# Side-chain edits in a minibinder against a nuclear transport factor 2 family protein

The target is a nuclear transport factor 2 family protein from Nocardiaceae, or possibly one domain of it. Its site combines a helical patch with neighboring strands and loops, and the binder is a helical miniprotein of 68 residues.

Target sequence: MTTQIDVARAYLDALISHDGDSVAFAPDAVRYENGLKTGRSGKHLRNSLTRGPQYRIISAIRKLTTSVDGDVVHTEYLLDAAAFGRRLATVRVVEDFAIPPADLLIHRIDAKISFRRR

Starting binder: MEFSEEEVELFFRILEAAEEVQETGSEEAQEELLKVYEEAKRKSKNKAFLEVVTYIYRVTMAGVANSQ

Co-folded model of the target and the binder:
Amino acid sequence: MTTQIDVARAYLDALISHDGDSVAFAPDAVRYENGLKTGRSGKHLRNSLTRGPQYRIISAIRKLTTSVDGDVVHTEYLLDAAAFGRRLATVRVVEDFAIPPADLLIHRIDAKISFRRR
Amino acid sequence: MEFSEEEVELFFRILEAAEEVQETGSEEAQEELLKVYEEAKRKSKNKAFLEVVTYIYRVTMAGVANSQ
């Protein structure tokens, strides 16, 4: 049985796999990062995961925590970016997914991103 | 994906400047981030690199606007 956490986890896995078609986006899904609209639709989000250079530098997800409150899956995690064989950059992410149990589709993602040099 | 030595250095300079903007919100930090971002645009023709640095800049500056 697929859960809301399973759906959110498929999104996170796609950050590494770049298989945007593996993610259950609603057709009208939207994404915000630090208040900036970065995803306009399910189609746009799938294409962005597949081709976006900002995702292609991601090498690992670490220290993932998840919780569920109603329709929302709350996640917190670290993203490591491969610094091209030289230096590792880490980004901290707090990310909420609106995934109603009734359809198990992602309708909205809100991410808060904190950049770290170290 | 490969960045040049110069592009790698600019990437980490942008991260440092973005971190300072997020820590302080100061006009000085925002000016520094813009300067490094503009330098990156002048010094690189690598489309993937430019998309990454533009992404960092836009997300960082949006965070400032939304913290008001």

The target's helical patch comprises P53, Q54, R56 and I57. Its strands contribute E33, L36, R86 to A89 and I113 to R116, and its loops add N34, G35, F84 and R117. The binder faces these with its N-terminal loop, helix 1 and helix 3.

All structures and binding effects here are computed and would need experiments to confirm them. Each trial is compared with the reference, the best design up to that point.

## Helix 3 near target N34

Trial 1 makes the edit N66W. Binder N66 hydrogen-bonds to the backbone of target N34. According to the prediction, the variant binds about as well as the reference, and the edit is not kept. The tryptophan gives up the bond and rests against target G35, so either the bond matters little or the new packing offsets its loss.

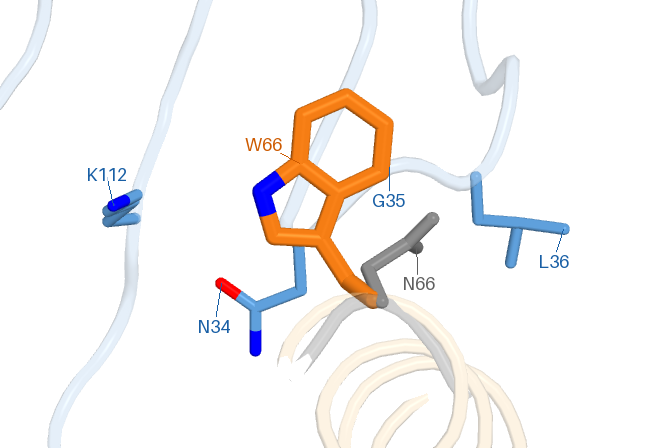
Binder edit N66W near target N34, G35 and L36, with the old side chain gray, the new one orange and target residues blue. Here and below, any dashes link polar atoms that lie close in one sampled model; the discussion ignores those that don't recur across predictions.

Trial 2 introduces V59Y, at a valine that packs against target E33, N34 and F115. With this edit, binding is expected to weaken sharply, and the valine stays. The variant cannot be placed on the target with confidence. A tyrosine ring is probably too large for the space that valine fills.

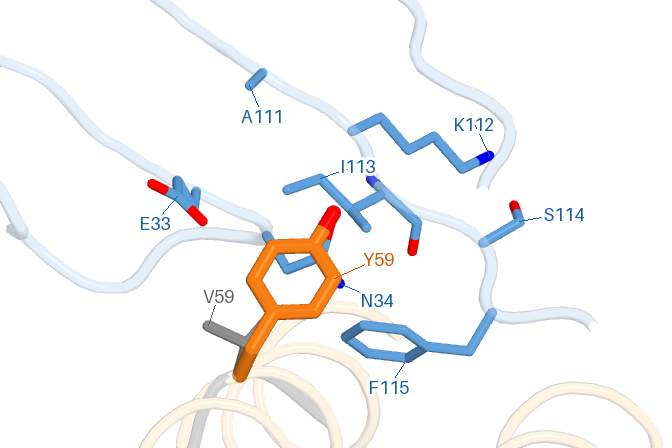
V59Y laid onto the earlier design's pose, with target E33, N34, I113 and F115.

## Helix 1 along target R87 to A89

Trial 3 tests F12V. The binder's phenylalanine lies across target R87, L88 and A89. The modelled hold on the target loosens, and the edit is discarded. Valine only grazes L88, and although binder F11 and L15 pick up L88 and A89 respectively, binder Y55 loses its packing on E33. In this design, the neighbors apparently cannot make up for the missing ring.

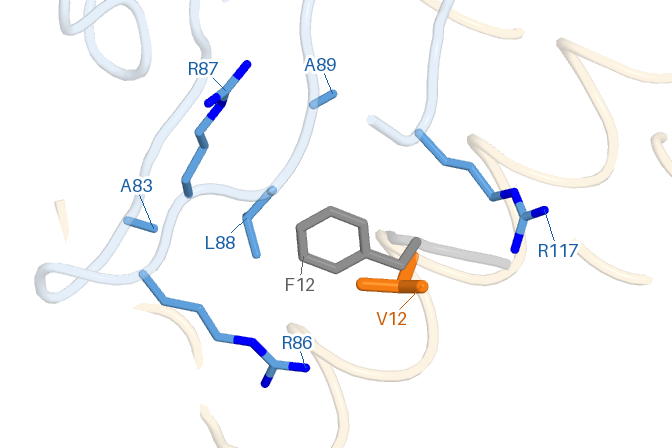
F12V beside target R87, L88 and A89.

## The target's helical patch

Trial 4 makes V52I, at a binder valine that touches target P53. With V52I in place, predicted binding rises, and the variant becomes the reference. Isoleucine keeps P53 and also reaches target I57, plausibly because its extra carbon extends the nonpolar contact. The gain comes even though binder F12 leaves R87 and A89 and binder A48 leaves P53.

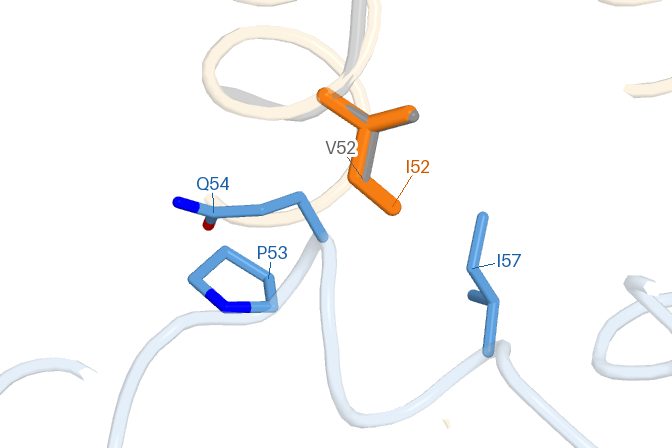
V52I facing target P53, Q54 and I57.

Trial 5 introduces M1V. The binder's first residue now packs against target P53 and I57. The variant is predicted to perform on par with the reference and is set aside. Valine loses that patch and merely brushes target F84, suggesting that this loop end contributes little.

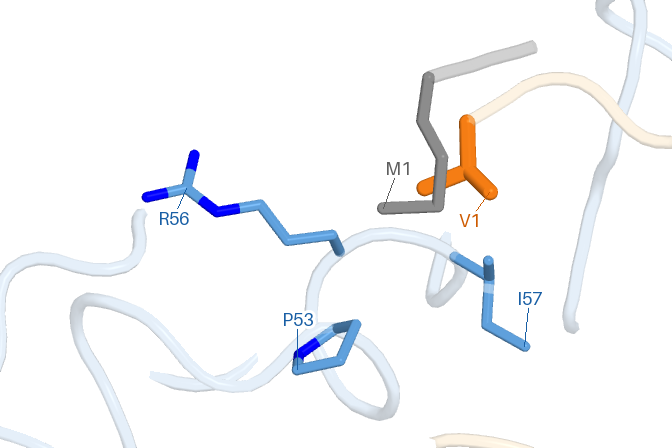
M1V with target P53, R56 and I57.

Trial 6 tests E51D, at a glutamate that also rests on target P53. Bearing this substitution, the binder is predicted to bind far less strongly, so E51 is retained. Aspartate keeps the charge but scarcely reaches P53, while binder F12 regains R87 and binder V59 packs on E33. The shorter reach and aspartate's lower helix propensity may both count, but the contacts alone do not explain so large a loss.

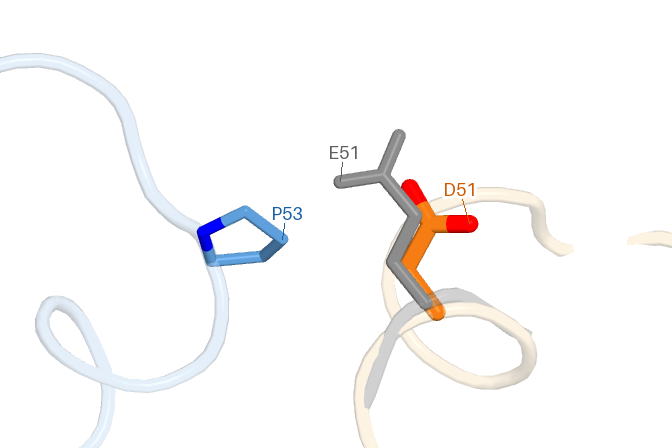
E51D next to target P53.

## Around target F115 and R117

Trial 7 combines E16D and Y55W. Binder E16 packs against target R117 and forms a salt bridge with it, while binder Y55 hydrogen-bonds to target E33 and packs against E33 and Q54. According to the prediction, this variant binds better than the reference, and both edits are carried forward.

D16 keeps the salt bridge without the packing. W55 preserves the tyrosine's contacts and extends to target I113 and F115, and binder L15 gains A89. An indole can donate a hydrogen bond while covering more nonpolar surface, which makes it a plausible source of the gain, but neither edit is tested alone.

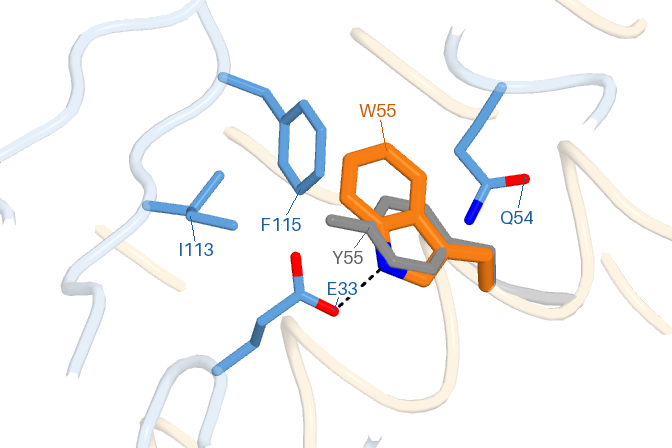
Y55W among target E33, Q54, I113 and F115.

Trial 8 makes E19I, at a binder glutamate lying against target R116. If it is introduced, binding is expected to stay about the same, so the reference stands. Isoleucine touches F115, R116 and R117, and binder E20 and E23 form salt bridges with R117. Meanwhile, binder F12 loses R117 and packing shifts along helix 3, so these gains and losses may cancel.

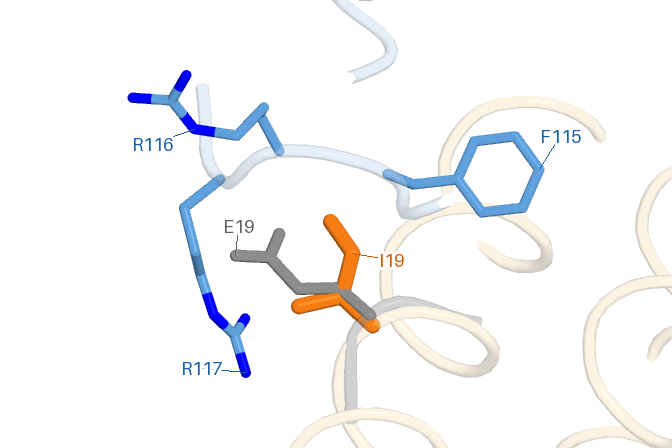
E19I alongside target F115, R116 and R117.

## Helix 3 along target N34 to L36

Trial 9 pairs V59K with N66L. Both original binder residues hydrogen-bond to target N34, in each case involving backbone atoms, and V59 also packs against N34 and F115. With these edits, the modelled hold loosens drastically, and neither is kept. No reliable bound arrangement emerges. Since N66W is tolerated and V59Y is not, suspicion falls on the long, charged lysine in a tight space, although a role for N66L is not excluded.

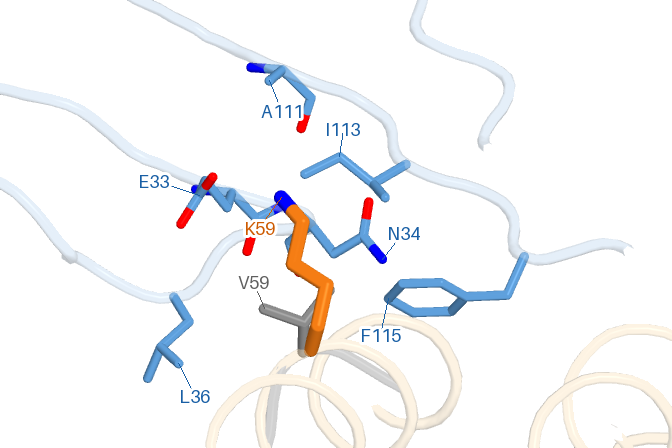
V59K laid onto the earlier design's pose, with target E33, N34 and F115.

Trial 10 combines E19S, at the contact with target R116, and R58I, where the binder's arginine leans on target L36. With both in place, computed binding stays level, and the reference is unchanged. S19 makes only glancing contact with F115 and R116, while I58 still meets L36. Binder A18 gains F115 as L15 loses A89. Neither original charge seems essential, unless the two effects offset each other.

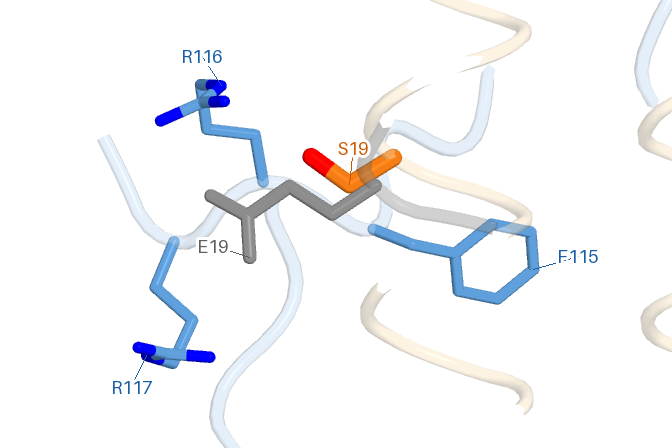
E19S near target F115, R116 and R117.

Trial 11 changes the same arginine on its own, with R58M at the contact with target L36. The variant performs comparably to the reference in the prediction and is not adopted. Methionine hardly touches L36, and binder D16 adds packing on R117. Position 58 therefore appears to be peripheral.

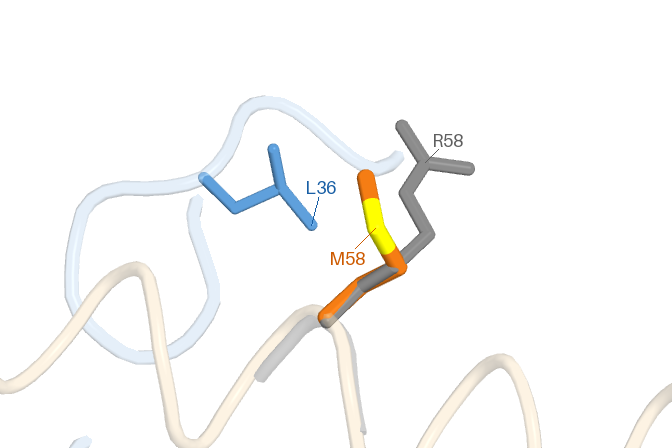
R58M beside target L36.

## The face of helix 1 and the chain ends

Trial 12 introduces F11H and L15K. Binder F11 packs against target L88, and binder L15 against A89 and F115. Bearing both substitutions, the binder is expected to bind much less strongly, and both are dropped. Its position on the target becomes uncertain. Burying polar or charged groups against this nonpolar surface is probably costly, and lysine may also be repelled by nearby arginines, but the two edits cannot be separated.

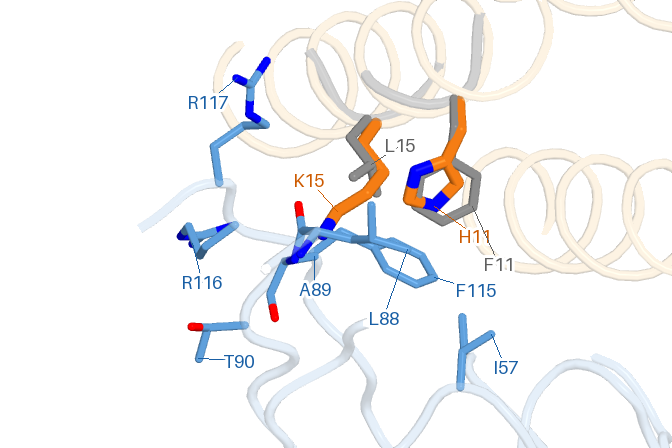
F11H and L15K laid onto the earlier design's pose, with target I57, L88, A89 and F115.

Trial 13 returns to F12V, this time with Q68W. Binder F12 now touches target L88 and R117, and the terminal Q68 has no lasting contact. According to the prediction, the variant binds much like the reference, which stays in place. V12 retains only R117, while W68 reaches target N34 and K112. Binder V8 gains F84, and binder D16 and E19 add contacts with R117. The difference from trial 3 could reflect compensation by W68, or a lesser role for F12 after the intervening edits.

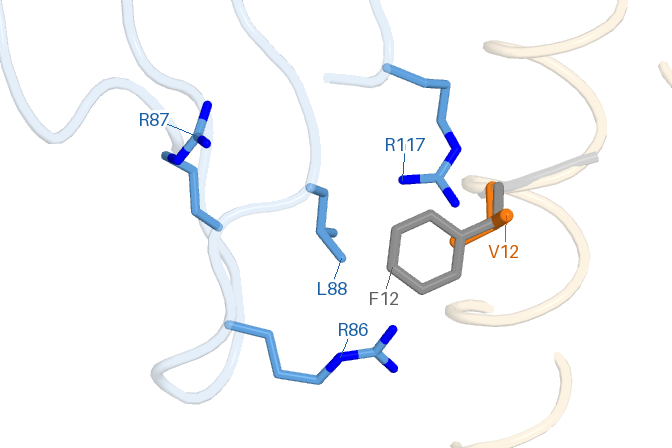
F12V with target R86, R87, L88 and R117.

Trial 14 pairs Q22F with Q68E. Binder Q22 hydrogen-bonds to the backbone of target I113 and F115 and packs against S114, whereas Q68 lies free of the target. If both edits are made, predicted binding weakens, so neither is carried forward.

F22 lies against S114 and R116 but cannot form those bonds, and E68 remains unengaged. Binder A62 loses L36, and new contacts elsewhere, including a salt bridge from binder E23 to R116, fall short of compensating. Losing the amide that pairs with the target's strand is the likelier cause, though Q68E is not tested separately.

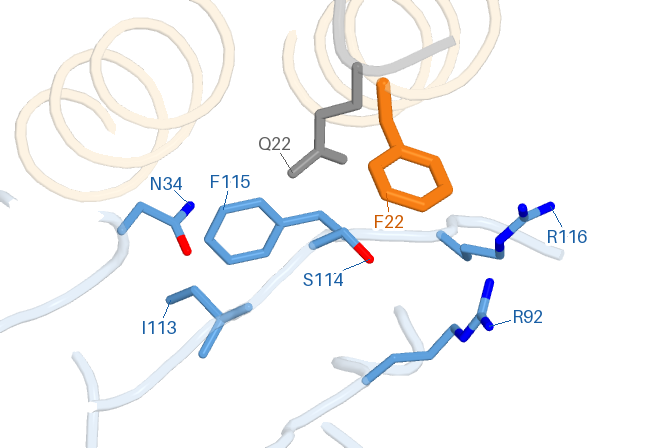
Q22F beside target I113, S114, F115 and R116.

Trial 15 makes E19Q and A48W, at binder residues touching target R116 and P53, respectively. With this pair, the computed hold is essentially unchanged, and the reference is retained. Q19 hydrogen-bonds to the backbone of R117, and binder D16 gains packing there. W48 meets only P53 despite its bulk, so much of its ring may go unused.

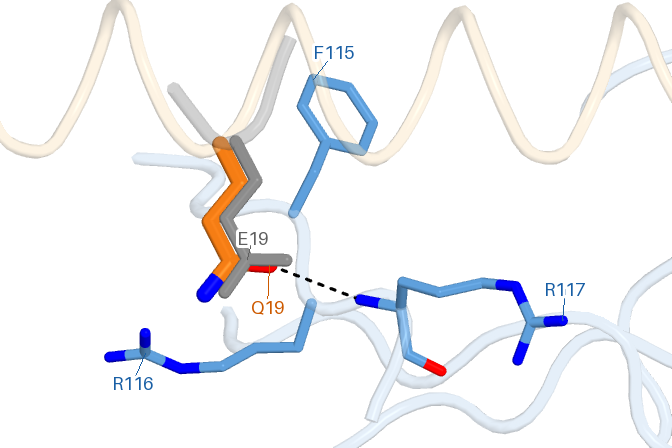
E19Q near target F115, R116 and R117.

Trial 16 tests L15I, at the binder leucine that packs against target A89 and F115. With L15I in place, predicted binding rises, and this variant becomes the reference. Isoleucine keeps both partners and adds R116 and R117, while binder F3 gains L88. Because the two side chains are isomers, the benefit probably comes from shape, with branching nearer the backbone fitting this surface more closely.

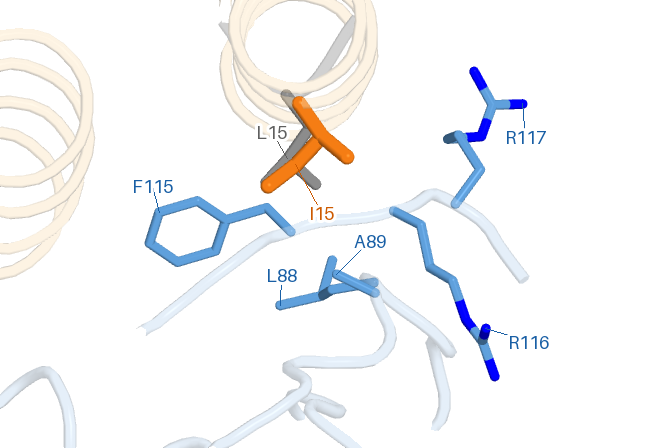
L15I among target A89, F115, R116 and R117.

Trial 17 introduces E2P, where the binder's N-terminal loop touches target F84. The variant is predicted to perform on par with the reference and is not kept. Proline also rests on F84, suggesting that this contact needs neither a charge nor a flexible backbone.

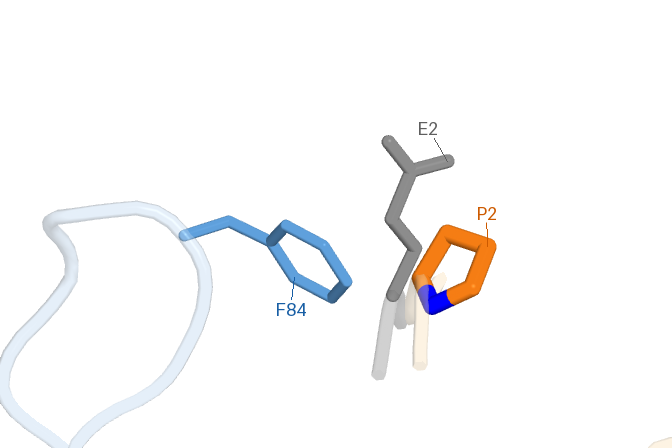
E2P next to target F84.

## The interface as a whole

The best design is the variant from trial 16, carrying L15I, E16D, V52I and Y55W. It is predicted to bind far better than the starting binder, and its interface is modelled with confidence.

Final binder: MEFSEEEVELFFRIIDAAEEVQETGSEEAQEELLKVYEEAKRKSKNKAFLEIVTWIYRVTMAGVANSQ

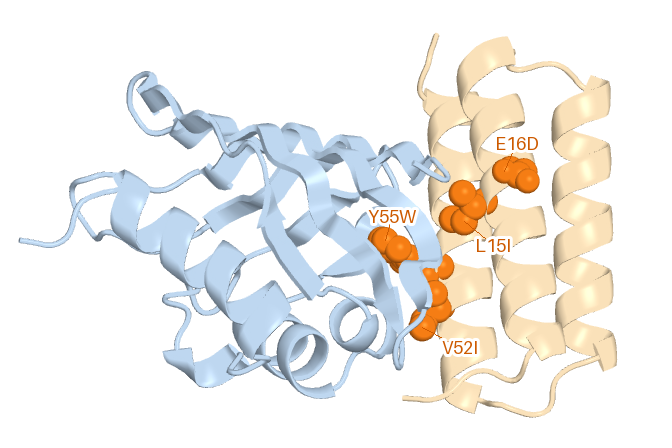
The final complex, with the target pale blue, the binder pale orange and side chains that differ from the start as orange spheres.

The predictions favor closely fitted nonpolar side chains at the center of the interface. Isoleucine suits binder position 15, against target A89 and F115 to R117, and position 52, against target P53 and I57. A compact valine suits position 59, beside F115. Phenylalanines at 11 and 12 cover target L88, although the need for F12 depends on context.

The favored polar contacts are specific ones: binder Q22 bonding to the backbone of target I113 and F115, an acid at 16 pairing with R117, and a hydrogen-bonding aromatic at 55 meeting E33. The best design uses D16 and W55, which are supported only as a pair. At 51, glutamate is strongly preferred to aspartate.

Binder positions 1, 2, 19, 48, 58 and 66 accept substitutions with little predicted effect, apart from the unresolved case of N66L, and extra contacts at these positions bring no clear benefit. The predictions argue against bulk at 59 and against shortening E51. On the evidence of paired edits, they also disfavor a charge at 59, polar side chains at 11 and 15, and loss of the amide at 22.